Client: A phenylalanine on one of the target's helices catches my eye, near a strand carrying a second phenylalanine and an arginine. The protein is a bacterial type II toxin-antitoxin system toxin of the RelE/ParE family.

Target sequence: MNGWQLRFDKKAFRSLEKLSKPDRLRVRRFVDERLLSMDNPRALGKPLTGGLSGLWRYRIGNIRLVAQIRDDELIILVLKLGHRKEIYR

Starting nanobody (VHH) sequence: QVQLVETGGGLVQAGGSLRLSCATSGFDDWYYVMGWYRQAPGKERELVASIDVFGLKKYADSVKGRFTISRDNAKNTISLEMNSLKPDDTAVYYCNIGRRSLRRTVNWGQGTQVTVSS

Co-folded model of the target and the binder:
């Protein structure tokens, strides 16, 4: 059986709670309809470099989602979530 | 290793109420979806209610309007408020990760028995 599981680091989860309701719904739609519905979670993202090497970034309107992809476990672990300016500070 | 502990079961009369609680340990991250399941004697385990990290709740048709799932993020607990209980709700209730966990297995706990007498 193949399939990806999504999990949220506690810091990312706190960031999710701070989003407005419309933004939370936008993220949920992306996750449900695109990210978890595909065989290859990397296809929708961009690899990061430098101090964030090995991580993947996704765009959801003005929201950025940064994740670690664990192939052996089939886990997408969300590490950061927020508006573009807040993600890189 | 995730450890799930269900509490709050018991014996109640039909029409009564119970509140189940699920405490987690070893749970470093929030799973995208968590759920309550139940298994009656001679039946397969079925999903009763689920809640995702965004607060979206889903219910089995047989419990809609009577059961409410909730999450307390500060306490790392997930609860199931059960009202207007019926004898058909009699089962062992378990919490575990939800439907979107296609390859991940978390060991089932012992569950908590709910018995509804007529």
């Amino acid at each position: 059986m193949n399939g990806w599981q999504l999990r949220f680091d506690k810091k990312a989860f706190r960031s999710l709670e701070k989003l407005s309701k419309p933004d939370r719904l936008r993220v949920r739609r992306f996750v449900d309809e695109r990210l978890l519905s595909m065989d290859n979670p990397r296809a929708l993202g961009k690899p990061l470099t430098g101090g964030l090497s090995g991580l993947w970034r996704y765009r959801i309107g003005n929201i950025r989602l940064v994740a670690q992809i664990r192939d052996d476990e089939l886990i997408i672990l969300v590490l950061k979530l927020g508006h573009r300016k807040e993600i890189y500070r | 290793q995730v450890q799930l502990v269900e509490t709050g079961g018991g014996l109640v009369q039909a029409g009564g109420s119970l509140r189940l609680s699920c405490a987690t340990s070893g749970f470093d991250d929030w799973y995208y979806v968590m759920g309550w399941y139940r298994q009656a004697p001679g039946k397969e385990r079925e999903l009763v209610a689920s809640i995702d990290v965004f607060g979206l709740k889903k219910y089995a048709d047989s419990v809609k309007g009577r059961f409410t799932i909730s999450r307390d993020n500060a306490k790392n607990t997930i609860s199931l408020e059960m009202n207007s209980l019926k004898p058909d709700d009699t089962a062992v209730y378990y919490c575990n990760i939800g439907r979107r966990s296609l390859r991940r297995t978390v060991n089932w706990g012992q569950g908590t028995q709910v018995t509804v007498s007529s």

Numbering is sequential along each chain, with no antibody scheme. How does the nanobody meet this site?

Consultant: That helical residue is the target's F13, touched by the binder's W30, V53, R71 and N73. CDR1 runs along the target strand holding L6, R7 and F8, CDR2 meets the helices around L16 and R28, and CDR3 reaches M1 and L74. Every structure and outcome here is a computed prediction, unsupported by experiment.

Client: What does Y31L in CDR1 do?

Consultant: It is predicted to boost binding and becomes the running best. Leucine rests against the target's R7, as tyrosine does, so an aromatic ring seems unnecessary here. The binder's W30 gains contact with target K10, and its I97 with target Q5, while its R100 loses a salt bridge to target D32. The smaller side chain may let the loops settle differently.

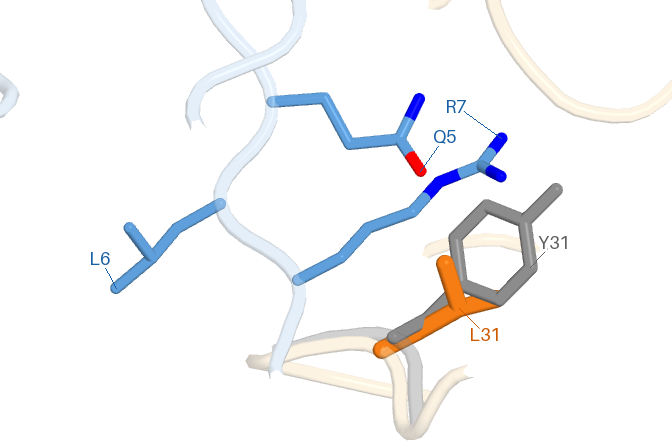
Y31L beside target Q5, L6 and R7, with the old side chain gray, the new one orange and target residues blue. Each close-up shows one of several predicted models, with close polar atoms joined by dashes; the text counts only contacts that most of the models share.

Client: And W30I next door?

Consultant: Predicted binding gets a boost, making this the running best. Isoleucine keeps the backbone hydrogen bond to target F8 and the contact with F13, giving up K10. It is β-branched and suits an extended backbone, which may matter more here than tryptophan's bulk.

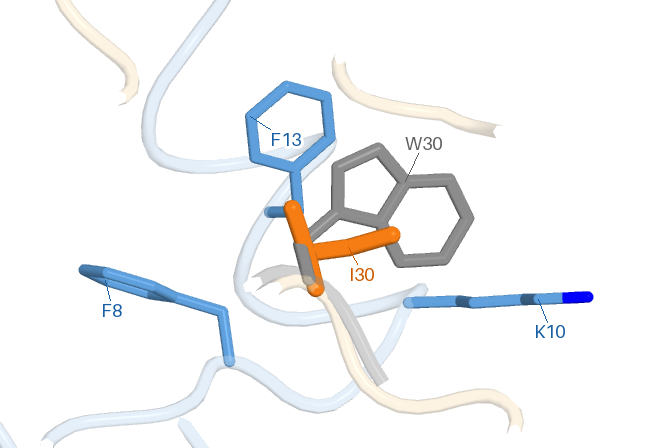
W30I with target F8, K10 and F13.

Client: How about D28T, also in CDR1?

Consultant: Predicted binding holds steady, so the mutation is set aside. Aspartate and threonine both merely graze target K10, suggesting that the negative charge contributes little.

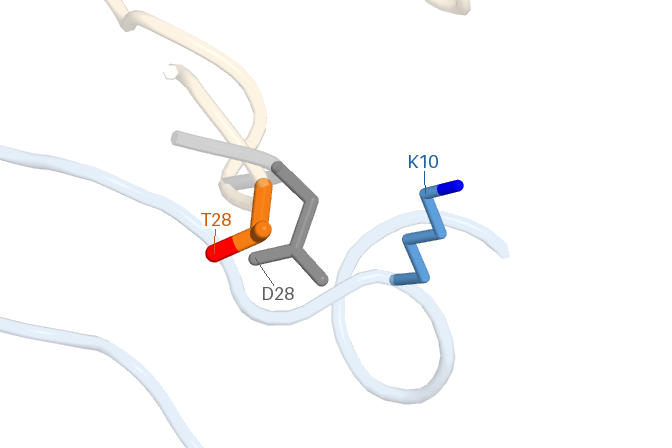
D28T near target K10.

Client: What happens with Y32I in the same loop?

Consultant: It is predicted to diminish binding sharply, and the mutant cannot be placed reliably on the target. In the running best, Y32 makes a backbone hydrogen bond to target L6, nestles against L6, V31, D32 and L36, and hydrogen-bonds to D32. Isoleucine is shorter and has no hydroxyl, so it probably cannot serve both the hydrophobic patch and the acid.

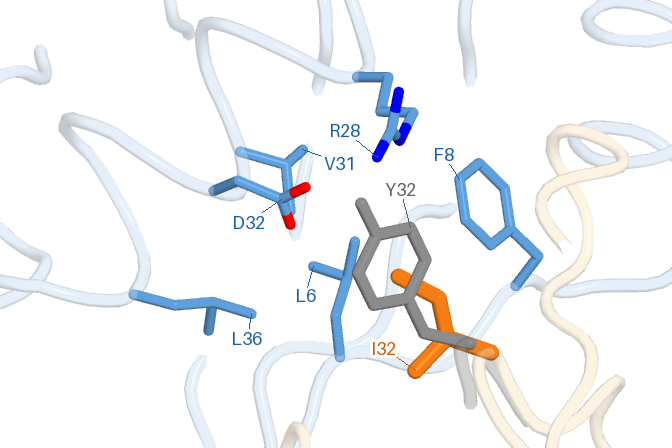
Y32I among target L6, F8, R28, V31, D32 and L36.

Client: Suppose D29F in CDR1 comes together with F54Y in CDR2?

Consultant: The pair is predicted to diminish binding severely, leaving no trustworthy model of the complex. The binder's D29 normally lies against target R7 and L77, and its F54 against L16, R24, V27 and R28. One mutation replaces an acid beside an arginine with a ring, and the other adds a hydroxyl to a partly hydrophobic patch. Either could be responsible.

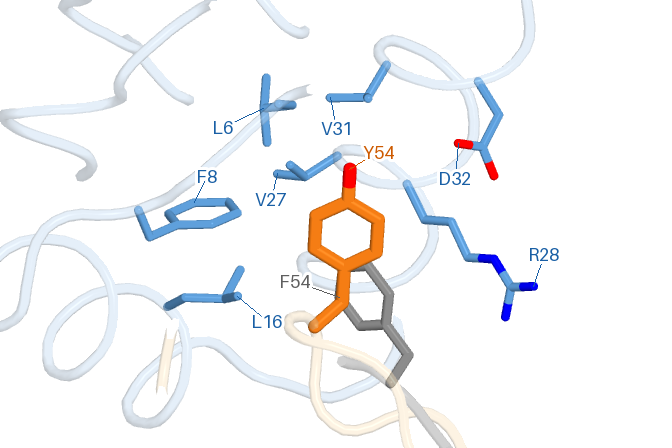
F54Y among target L6, F8, L16, V27, R28, V31 and D32.

Client: And F54D alone?

Consultant: Again, predicted binding is greatly diminished, with no dependable pose. Target R24 and R28 might seem to invite an acid, but arginine also offers a long stem for a ring to lean on. Aspartate likely sacrifices that packing and puts a charge beside the hydrophobic L16 and V27.

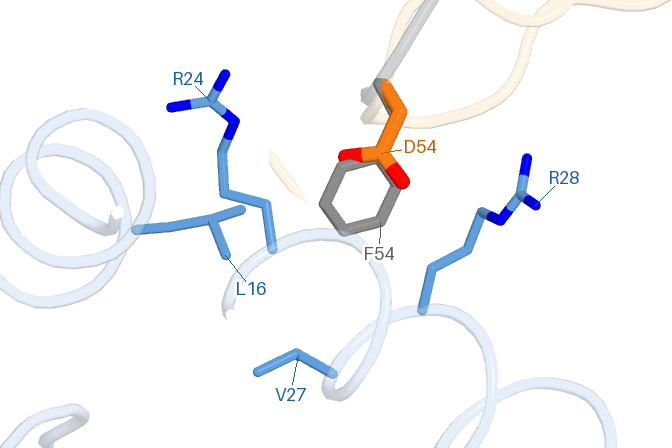
F54D laid onto the earlier design's pose, with target L16, R24, V27 and R28.

Client: What about D28T combined with L31I?

Consultant: Together they are predicted to boost binding, and both enter the running best. T28 still only skims target K10. I31 touches target L6 and R7 lightly, where leucine sits more firmly on R7, and the binder's Y32 adds contact with target F8. Since D28T alone is neutral, L31I is the likelier cause, perhaps because β-branching helps align this stretch with the target strand.

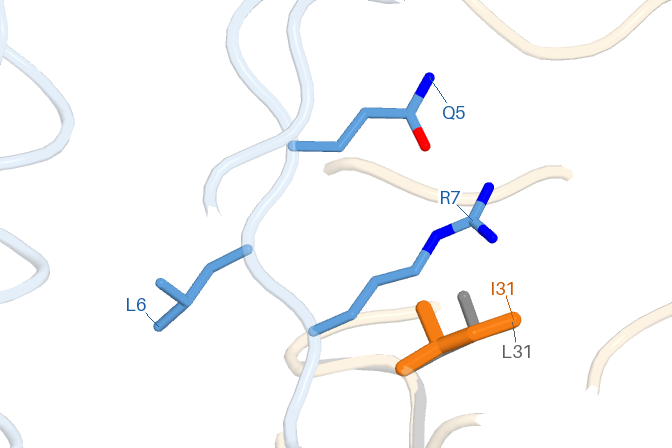
L31I beside target Q5, L6 and R7.

Client: How does D29Y fare?

Consultant: Expect diminished binding. Tyrosine keeps aspartate's contacts with target R7 and L77, adds F8 and D9, hydrogen-bonds to R70 and removes a like-charge pairing with D9. However, the binder's F27 loses target R7 and its Y32 loses target F8. The ring may gain its contacts by unsettling the rest of CDR1, and it cannot offset the charge of R7.

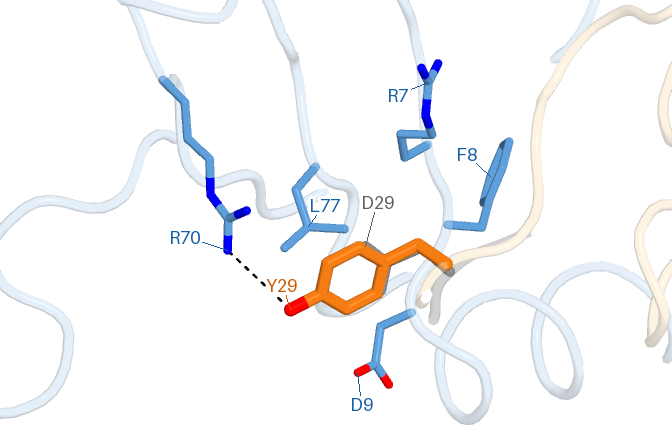
D29Y with target R7, F8, D9, R70 and L77.

Client: Moving to CDR3, what does R104K do?

Consultant: It leaves predicted binding about the same and is not adopted. Arginine only brushes target G3 in this design, and lysine finds no lasting contact. Swapping one long, basic side chain for another apparently costs little.

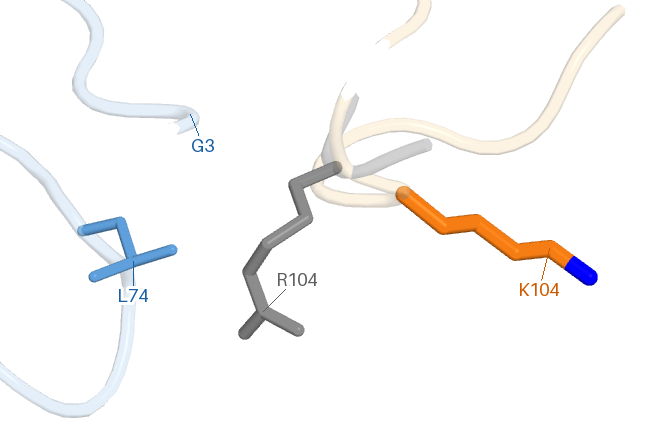
R104K near target G3 and L74.

Client: And T28M with D52T, in CDR1 and CDR2?

Consultant: The prediction is essentially unchanged, so neither is kept. Methionine grazes target K10 just as threonine does. T52 removes a negative charge near target D32 but makes no stable contact of its own. Relieving that repulsion brings no visible benefit, although the pairing could mask opposing effects.

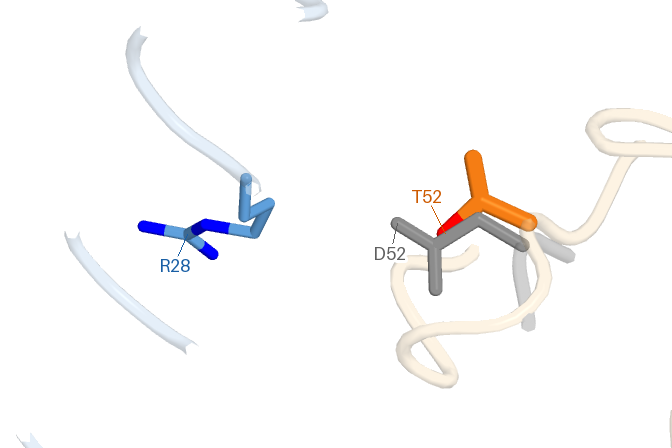
D52T near target R28.

Client: What comes of I97L in CDR3?

Consultant: A boost in binding is predicted, and this mutant takes over as the running best. Leucine only lightly touches target Q5 and R7, whereas isoleucine sits against Q5. The gains appear elsewhere: the binder's D29 forms a salt bridge with target R7 and eases away from D9, its I31 settles against R7, and its R99 hydrogen-bonds to the backbone of target G3. The effect is probably indirect, through the seating of both loops.

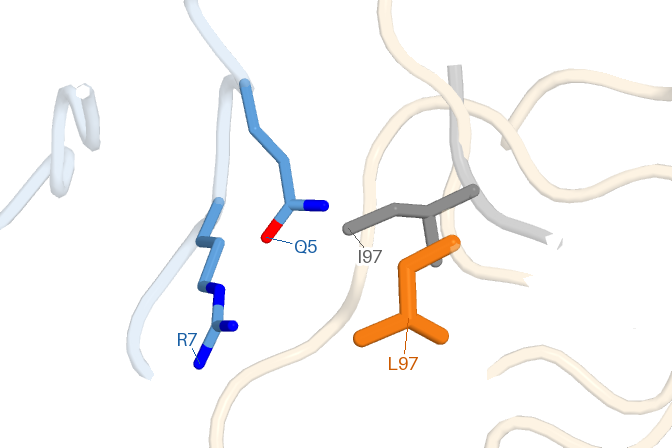
I97L beside target Q5 and R7.

Client: How about I30P in CDR1 plus S101H in CDR3?

Consultant: Binding is predicted to diminish drastically, and no convincing complex emerges. I30 supplies the backbone hydrogen bond to target F8 and leans on F13, while S101 just skirts target M1, N2 and G3. Proline lacks an amide hydrogen and constrains the backbone, making it the natural suspect, but histidine's share cannot be separated.

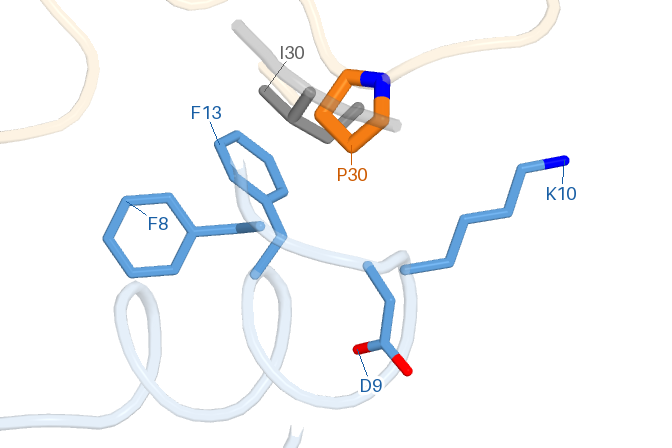
I30P with target F8, D9, K10 and F13.

Client: What does L56S do in CDR2?

Consultant: It makes no appreciable difference to predicted binding, and leucine stays. Both side chains have only glancing contact with target R28, so hydrophobicity seems to matter little at this edge.

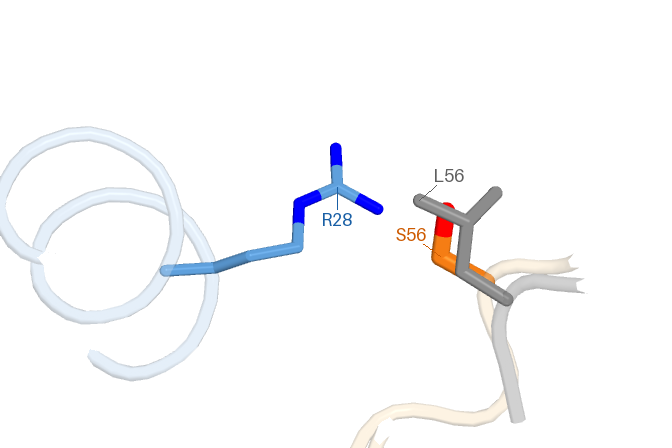
L56S near target R28.

Client: And D29S together with V106G, in CDR1 and CDR3?

Consultant: That combination is predicted to diminish binding. Serine still touches target R7 but loses the salt bridge and the contact with L77, and the binder's I31 also slips off R7. Neither valine nor glycine at 106 holds a contact with the target. The missing charge is a plausible cause, though glycine might also loosen CDR3.

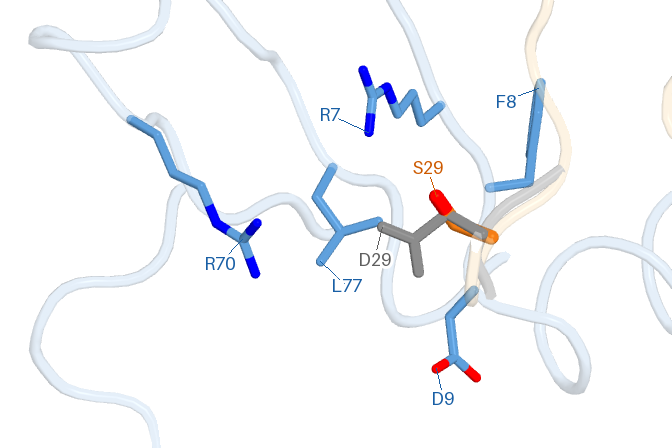
D29S with target R7, F8, D9, R70 and L77.

Client: What about D52E in CDR2?

Consultant: Predicted binding is diminished. Glutamate keeps a negative charge close to target D32, and its extra length may make that harder to accommodate. The binder's R99 also loses its hydrogen bond to target G3 and its packing with G3 and Q5, a change the local contacts do not explain.

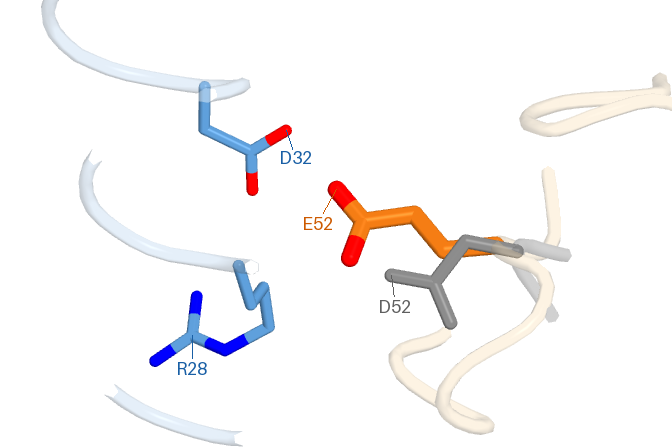
D52E with target R28 and D32.

Client: How does Y32R turn out?

Consultant: It is predicted to diminish binding steeply. Arginine keeps the backbone hydrogen bond to target L6, still touches L6 and L36, and forms a salt bridge with D32, but loses F8 and V31. Elsewhere, the salt bridge between binder D29 and target R7 disappears. Taken with Y32I, this suggests that neither hydrophobicity nor a charge match is enough, and that tyrosine's ring and hydroxyl together fit the spot.

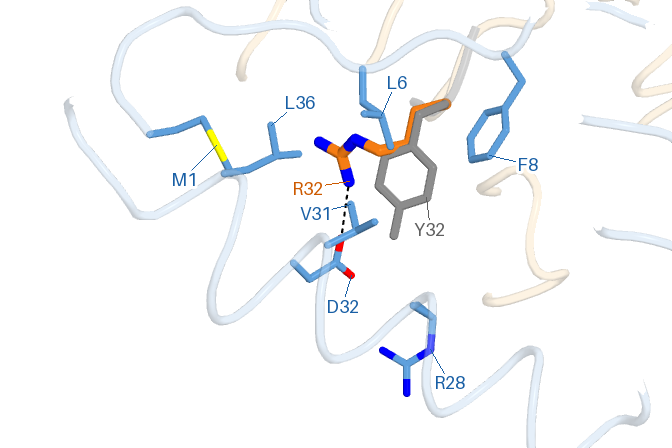
Y32R among target M1, L6, F8, R28, V31, D32 and L36.

Client: And R104G in CDR3?

Consultant: The models predict diminished binding. In the current running best, R104 lies against target G3 and L74, and glycine loses both. The binder's R99 also gives up target Q5 and its hydrogen bond to the E73 backbone, and the D29 salt bridge with target R7 breaks. Since lysine is tolerated in an earlier design, a long, basic side chain may help hold the loop in shape, while glycine leaves it too flexible.

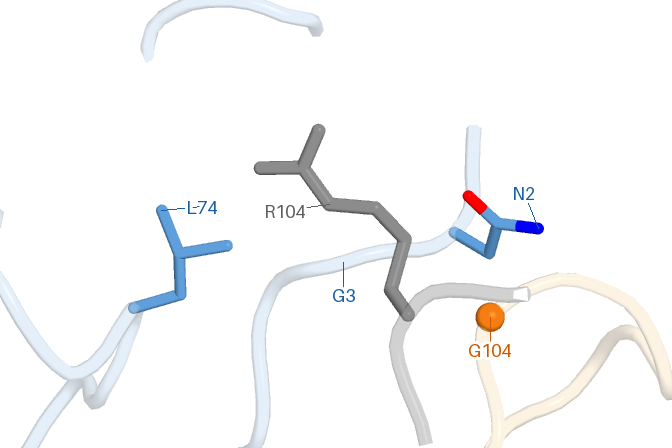
R104G near target N2, G3 and L74.

Client: Which design is best overall, then?

Consultant: The one carrying D28T, W30I, Y31I and I97L relative to the start. It is predicted to bind far better than the starting nanobody, with a confidently modelled interface.

Final sequence: QVQLVETGGGLVQAGGSLRLSCATSGFTDIIYVMGWYRQAPGKERELVASIDVFGLKKYADSVKGRFTISRDNAKNTISLEMNSLKPDDTAVYYCNLGRRSLRRTVNWGQGTQVTVSS

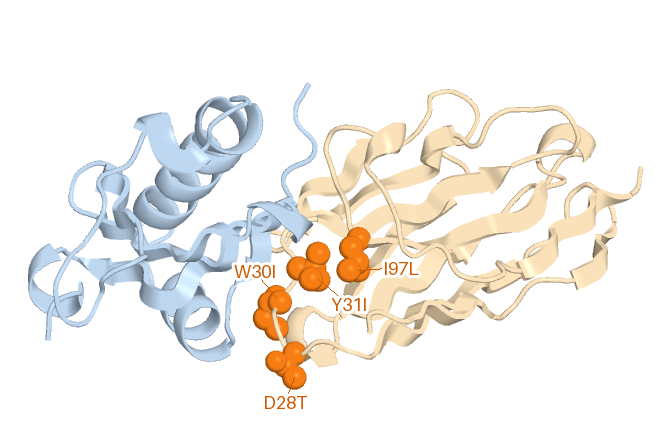
The whole final complex, with the target pale blue, the binder pale orange and side chains that differ from the start as orange spheres.

Client: So what does this target want from a binder?

Consultant: The predictions favor a CDR1 that pairs backbone to backbone with the target strand, through binder positions 30 and 32 to target F8 and L6. They favor isoleucine over large aromatics at 30 and 31, against target F13 and R7, and aspartate at 29 to pair with R7. Position 32 suits a tyrosine spanning target L6, F8, V31 and L36 while hydrogen-bonding to D32, and position 54 suits a phenylalanine against target L16, R24 and R28.

In CDR3, they prefer leucine at 97 and a long, basic residue at 104, with R99 hydrogen-bonding to the target backbone at G3, E73 and L74. Binder positions 28 and 56 look tolerant. The predictions argue against replacing Y32, an acid at 54, an aromatic at 29, a longer acid at 52, glycine at 104 and probably proline at 30. Extra contacts or a new salt bridge can still accompany weaker predicted binding when neighboring contacts are lost.